The target, a DUF2267 domain-containing protein from Pseudomonadaceae: MPRQVDVLSKSVQQTSIWLDEVTELLETDDKETAYQALRAVLMCVRDRIGVDNAAHLAAQLPVLIRGVFYDGFHPAAEPSRERTREAFLTKIHGSVTNLGVDSEKAARAVLEVMARHIDPHETEKVAGMFPAELRDLWPDRSRLH

The starting binder, a 63-residue minibinder: SKEKREYLIAVYEIQQRQQETAYKPEEEFLKKHPDDEIIKKSLEEIKEVLKAIKEIIEELKSQ

A model of the two together, with the target as the first chain:
């Protein structure tokens, strides 16, 4: 099988696994809902951690999800500075409320799936860039192992 | 069908643009950190996926 087809096939399989896990945590069978939650949460993380950290995190995502992560990205923009859970979740709310999904549930689900699949040290680094109130949205490391 | 073919072309063109957007930030990271193997692997994967997407789009349009 040609190498470039193999890379795309692997990423389709990996993306499907991520979406299945998100649907499970959201308690839905709707893949579109899972996709919109994944997109919204990843973009909020991306916009907060600065361009260099965003690039390094993205490099550990399945390549198709990596493309979604970068959609509409403005690397010269100032990073987002929300300090409260409510302010952060407001950014996600507009993307998922019409799909019947609670924004905190969406954030917790996507962050858990991401943490399951990327290097634990990367997860710790990214989570550590969030204020303490927002770190509670990230999964407990003892549950990931 | 022609309608399914046109839909697939549109989906792949979106992915093509998204992957092209990823390329510049990762290249800039690599300039700052030229030995980073994670970014090198990611850039290689992006190049391979873009090549595959281009071939798929060309095949779909030739039908």
């Amino acid at each position: 099988m040609p190498r470039q087809v193999d890379v795309l096939s692997k990423s389709v399989q990996q993306t499907s696994i991520w979406l299945d896990e998100v649907t499970e945590l959201l308690e839905t069978d709707d893949k579109e809902t899972a996709y919109q939650a994944l997109r919204a949460v990843l973009m909020c993380v991306r916009d907060r951690i600065g361009v260099d950290n965003a690039a390094h995190l993205a490099a550990q995502l399945p390549v198709l999800i990596r493309g979604v992560f970068y959609d509409g990205f403005h690397p010269a923009a100032e990073p987002s500075r929300e300090r409260t859970r409510e302010a952060f979740l407001t950014k996600i709310h507009g993307s998922v409320t019409n799909l019947g999904v609670d924004s905190e549930k969406a954030a917790r689900a996507v962050l858990e799936v991401m943490a399951r699949h990327i290097d634990p040290h990367e997860t710790e680094k990214v989570a550590g860039m969030f204020p303490a109130e927002l770190r509670d949205l990230w999964p407990d490391r003892s549950r990931l192992h | 069908s022609k309608e399914k073919r046109e839909y697939l072309i549109a989906v792949y063109e979106i992915q093509q643009r998204q992957q092209e957007t990823a390329y510049k930030p990762e290249e800039e990271f690599l300039k700052k950190h030229p030995d980073d193997e994670i970014i090198k692997k990611s850039l290689e994967e992006i190049k391979e996926v873009l090549k595959a997407i281009k071939e798929i789009i060309e095949e779909l349009k030739s039908q």

Two binder helices lie across a mostly helical site. The target offers nonpolar surface at V7, L8, A55, A59, V63 and L64, rings at H56 and Y70, and charges including D52, R66 and D71. Every structure and outcome here is a computed prediction, untested by experiment. Each candidate makes substitutions in the parent sequence, the best binder so far, and is compared with it.

Problem. Binder T21 rests on target Y70, and binder A52 on target Q4. Is complex formation favoured or disfavoured by T21A with A52G?

Solution. Neither; predicted formation is about the same, and the parent sequence stays. A21 still meets target Y70, suggesting that the threonine hydroxyl is dispensable. G52 nearly loses target Q4, but a new hydrogen bond from binder E55 to that residue may compensate.

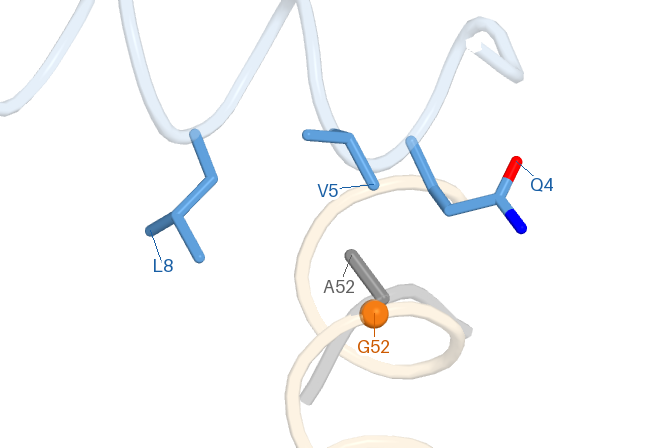
A52G beside target Q4, V5 and L8, with the old side chain gray, the new one orange and target residues blue. Only one of the repeated predictions is pictured each time, with dashes for its possible hydrogen bonds; the description keeps to bonds found in a majority of the models.

Problem. Binder Q15 lies against target L64, and binder P25 against target Y70. What is the effect of Q15N with P25D on affinity?

Solution. Predicted affinity decreases sharply. The shorter N15 hardly reaches target L64, while D25 remains against target Y70. Holding a carboxylate against an aromatic ring may be costly, though either substitution could be responsible.

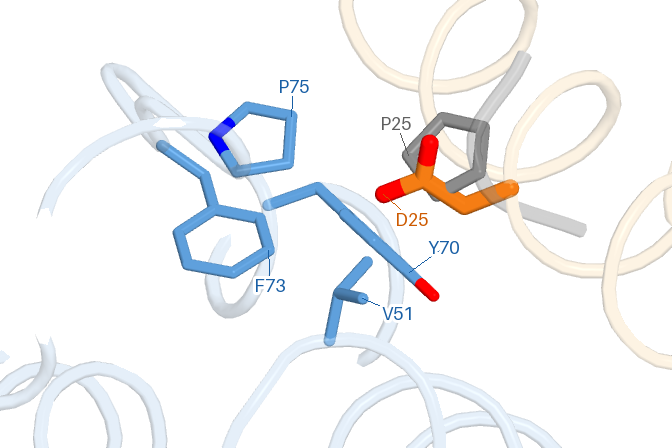
P25D with target V51, Y70, F73 and P75.

Problem. Consider D36H with S42M. Binder loop residue D36 grazes target H56, while binder S42 sits against target A59 and hydrogen-bonds to target R66. Does the pair raise, lower or preserve binding?

Solution. It greatly lowers predicted binding. No reliable arrangement of the complex emerges, so contacts cannot explain the result. Methionine may be too bulky for the serine's place, and it lacks the hydroxyl.

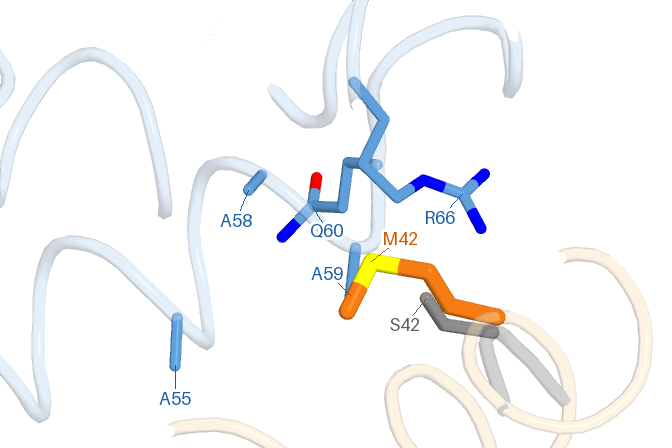
S42M laid onto the parent's pose, among target A55, A58, A59, Q60 and R66.

Problem. Binder Q18 contacts target G67 and D71, and binder E45 forms a salt bridge with target R66. Were the binder to carry Q18D and E45D, how would it fare?

Solution. Likely far worse than the parent sequence. D18 keeps target G67 but brings a negative charge close to target D71, and D45 scarcely reaches target V63 or R66. Repulsion and the lost salt bridge probably both matter, despite a new bridge from binder R17 to target D71.

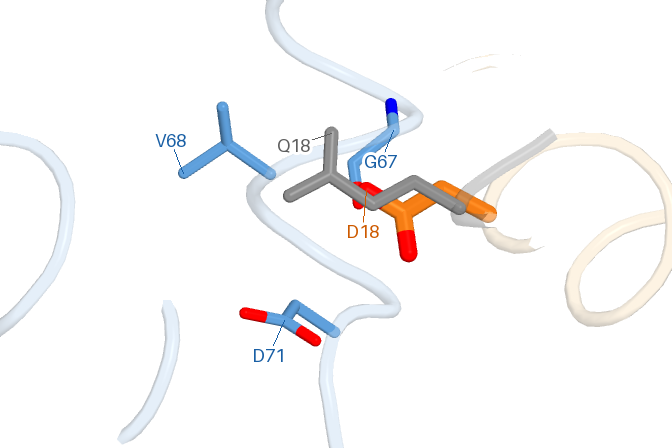
Q18D near target G67, V68 and D71.

Problem. Binder Q15 touches target L64, and binder A22 touches target Y70. Is complex formation favoured or disfavoured by Q15E with A22F?

Solution. Disfavoured, by prediction. F22 spreads over target R66, G67 and Y70, E15 meets target L8, and the binder shifts. Binder Q18 loses its packing and binder Q19 its hydrogen bond, so the large ring may gain contacts by displacing its own helix.

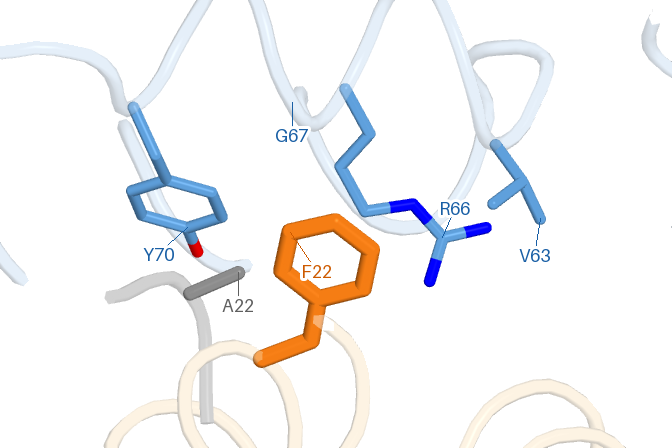
A22F with target V63, R66, G67 and Y70.

Problem. Binder P25, in the first helix, meets target Y70, and binder K51, in the second, meets target Q4. How do P25A and K51V affect affinity?

Solution. Predicted affinity increases, and this candidate becomes the parent sequence. A25 keeps target Y70, while V51 only brushes target Q4. Binder I46 and A52 gain contacts with target R66 and L8, respectively. Replacing proline may relieve strain in the helix, but neither substitution is tested alone.

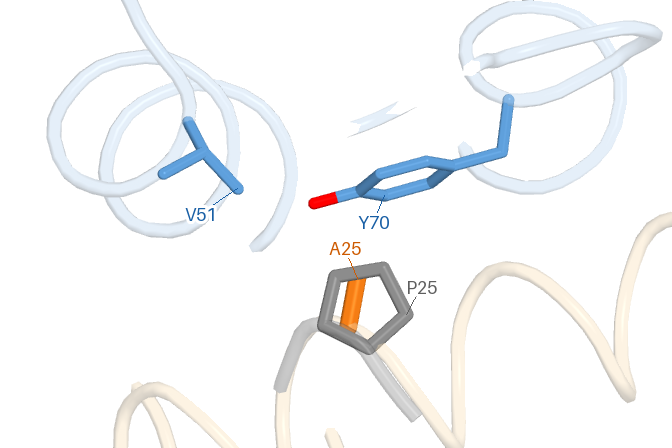
P25A beside target V51 and Y70.

Problem. Consider F29Y with S42Q. Binder F29 covers target D52, A55 and H56, and binder S42 touches target A59 and hydrogen-bonds to target R66. Is binding raised, lowered or preserved?

Solution. Predicted binding is greatly lowered. Y29 keeps its packing and adds a hydrogen bond to target H56. Q42 bonds to the backbone of target A59, but the serine's bonds to target R66 vanish, as does binder I46's contact there. The new hydrogen bonds apparently cannot replace that close fit.

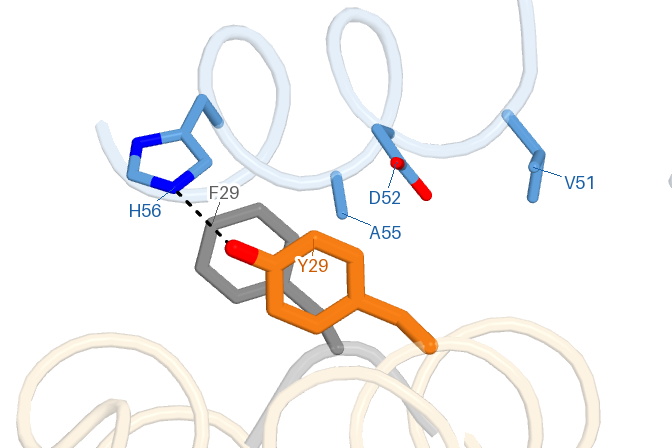
F29Y among target V51, D52, A55 and H56.

Problem. Binder D36 lightly touches target H56, and binder I38 rests on target A59. How would a candidate carrying D36L and I38N fare?

Solution. Likely worse than the parent sequence. L36 settles on target H56, while N38 nearly leaves target A59. Binder F29 loses target H56, suggesting that leucine competes for that ring. Binder T21 and K32 also lose packing.

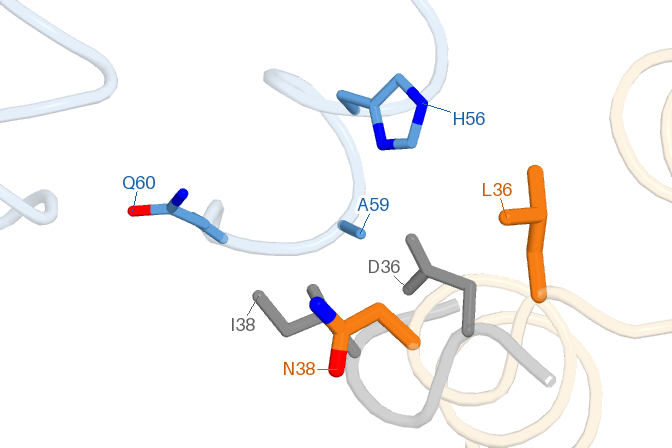
I38N and D36L near target H56, A59 and Q60.

Problem. Binder I38 contacts target A59, while binder E55 has no lasting contact with the target. Is complex formation favoured or disfavoured by I38N with E55I?

Solution. Favoured in the prediction, so both join the parent sequence. N38 only skims target A59, and I55 finds no steady partner. Elsewhere, binder E26 hydrogen-bonds to target Y70 and binder Q18 reaches target V68, while binder K32 loses its salt bridge. The substituted residues' own contacts do not explain the gain.

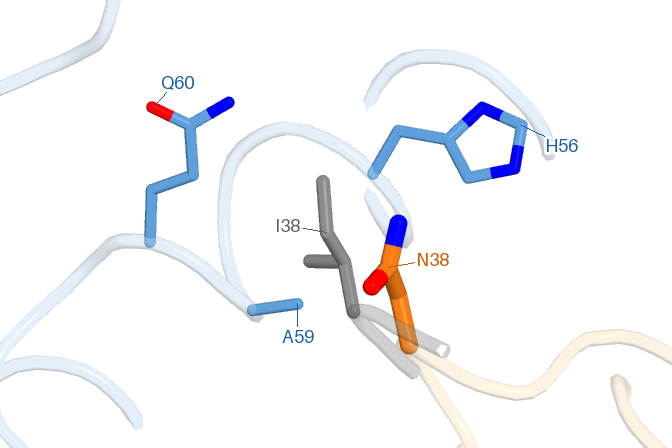
I38N with target H56, A59 and Q60.

Problem. Binder A22 lies against target Y70, and binder E45 touches target V63 and pairs with target R66. What effect do A22G and E45R have on affinity?

Solution. Computed affinity decreases steeply. G22 almost loses target Y70, and R45 keeps target V63 but puts a positive charge beside target R66. Attraction probably gives way to repulsion, and glycine may also loosen the helix.

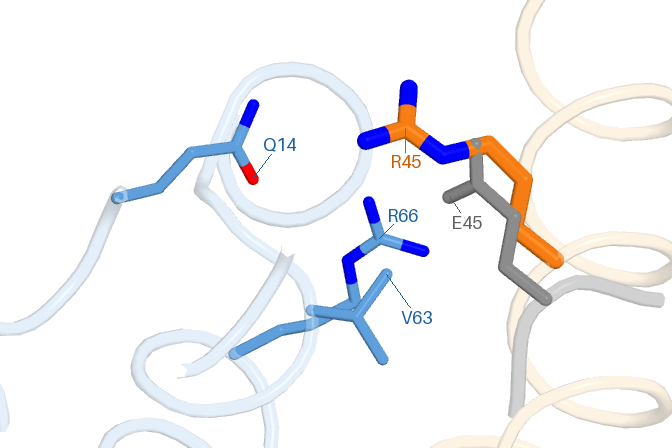
E45R beside target Q14, V63 and R66.

Problem. Consider Q19V with I39L. Binder Q19 contacts target V63 and hydrogen-bonds to its backbone, and binder I39 lies on target A55 and H56. Does the pair raise, lower or preserve binding?

Solution. It lowers predicted binding by a wide margin. V19 stays against target V63 without the hydrogen bond, while L39 has no steady target contact. Leucine's different branching may fit this patch poorly, although the pair does not isolate it.

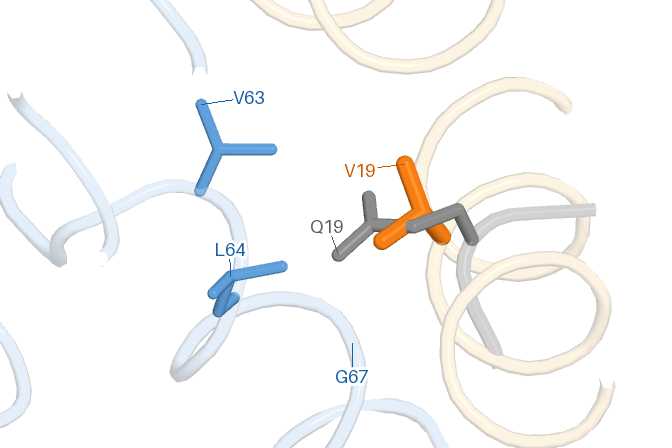
Q19V near target V63, L64 and G67.

Problem. Binder E26 hydrogen-bonds to target Y70, and binder S42, resting on target A59, does so to target R66. Were the binder to carry E26Y and S42Y, how would it fare?

Solution. Likely far worse than the parent sequence. Y26 packs broadly and bonds to the backbone of target A55 and A59. Y42 touches target A59 and R66 without the serine's hydrogen bonds. Two large rings may crowd a patch suited to close approach.

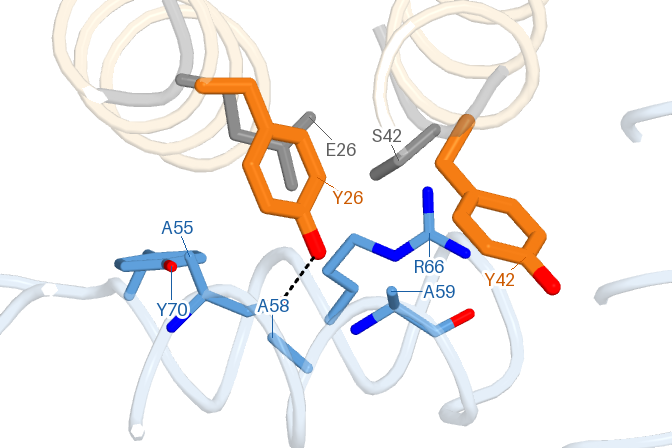
E26Y and S42Y among target A55, A58, A59, R66 and Y70.

Problem. Binder Q19 hydrogen-bonds to the backbone of target V63, and binder S42 to target R66. Is complex formation favoured or disfavoured by Q19W with S42M?

Solution. Strongly disfavoured, by prediction, with no dependable structure from which to read contacts. Both candidates containing S42M behave this way, which casts suspicion on methionine without clearing tryptophan.

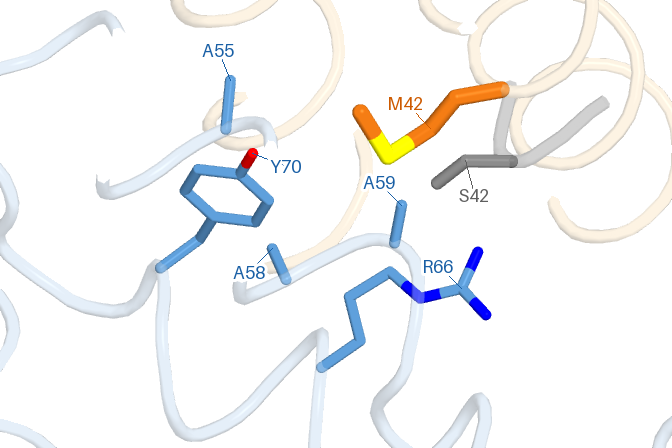
S42M with target A55, A58, A59, R66 and Y70.

Problem. Binder Y12 grazes target L8, and binder A22 sits on target Y70. How do Y12V and A22L affect affinity?

Solution. Predicted affinity decreases greatly. V12 has no stable contact, and L22 reaches target R66 and Y70. Binder E26 loses target Y70, and binder I39 loses target H56. As with phenylalanine, bulk at binder position 22 seems to disturb other contacts.

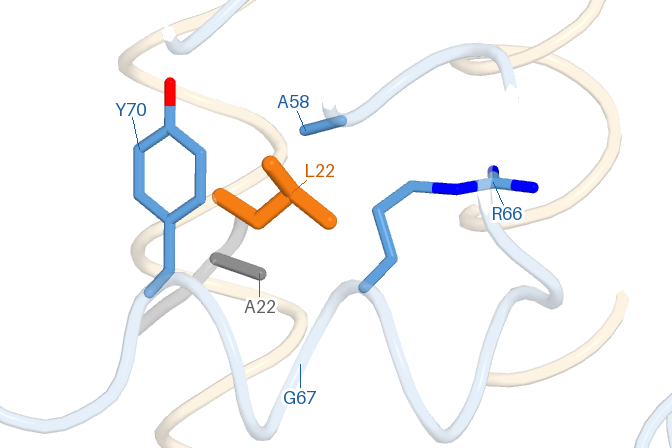
A22L beside target A58, R66, G67 and Y70.

Problem. Consider Y12T with Q15M. In the parent sequence, binder Y12 and Q15 only brush target L8 and L64, respectively. Is binding raised, lowered or preserved?

Solution. Predicted binding is roughly preserved, and the parent sequence stays. T12 has no lasting contact, while M15 settles against target L64. Methionine suits that nonpolar neighbour, but the contact apparently adds little or is offset by losing tyrosine.

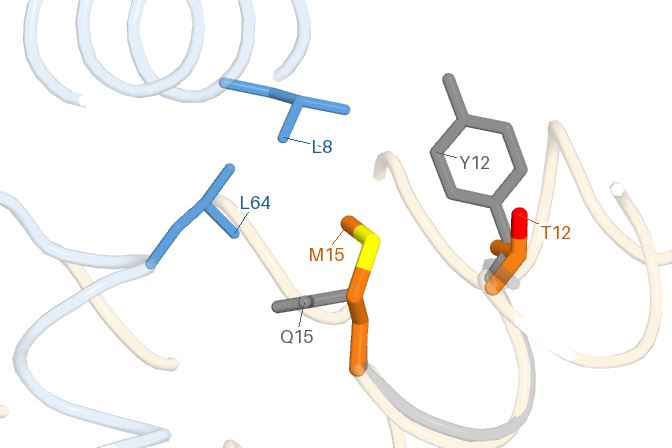
Q15M and Y12T near target L8 and L64.

Problem. Binder Q19 touches target V63 and bonds to its backbone, and binder E48 lies against target Q4 and V7. How would a candidate carrying Q19V and E48D fare?

Solution. Likely better than the parent sequence, which it replaces. V19 keeps target V63, and binder I53 reaches target L8. D48 retains target Q4 and V7 and adds a salt bridge to target R3. Q19V fares far worse with I39L in the same parent, so the contrast plausibly reflects keeping I39, gaining this bridge, or both.

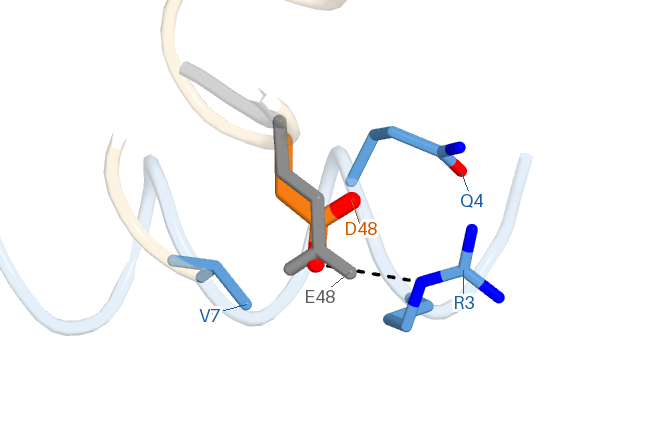
E48D with target R3, Q4 and V7.

The best design overall: SKEKREYLIAVYEIQQRQVETAYKAEEEFLKKHPDDENIKKSLEEIKDVLVAIKIIIEELKSQ

It carries Q19V, P25A, I38N, E48D, K51V and E55I, and is predicted to bind far better than the starting binder, with a confidently modelled interface.

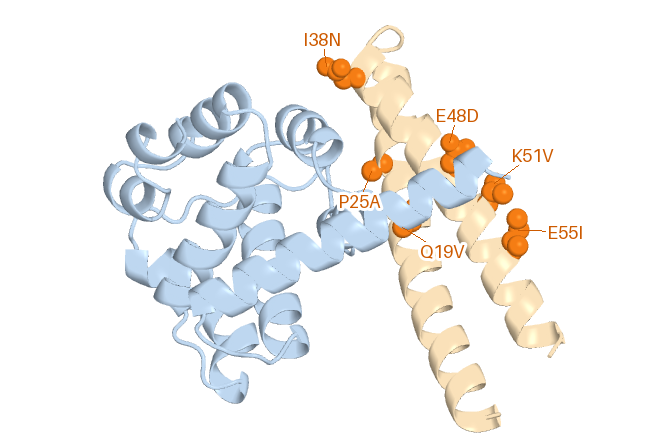
The final complex, with the target pale blue, the binder pale orange and side chains that differ from the start as orange spheres.

Since substitutions come in pairs, lessons about single positions remain inferences. The predictions favour small binder residues at the centre: alanines at 22 and 25 against target Y70, and serine at 42 against target A59 and R66. They favour acids that reach the target's arginines, with binder E45 meeting R66 and binder D48 meeting R3, and neutral binder Q18 beside target D71. Nonpolar packing completes the interface, with binder F29 and I39 near target A55, and binder V19, V49, A52 and I53 over the patch formed by target V7, L8 and V63.

The predictions disfavour larger side chains at binder positions 22 and 42, glycine at 22, aspartate at 25, leucine at 36 or 39, a shortened acid at 45, and like charges beside target R66 or D71. Added contacts seem to help only when the close central fit survives.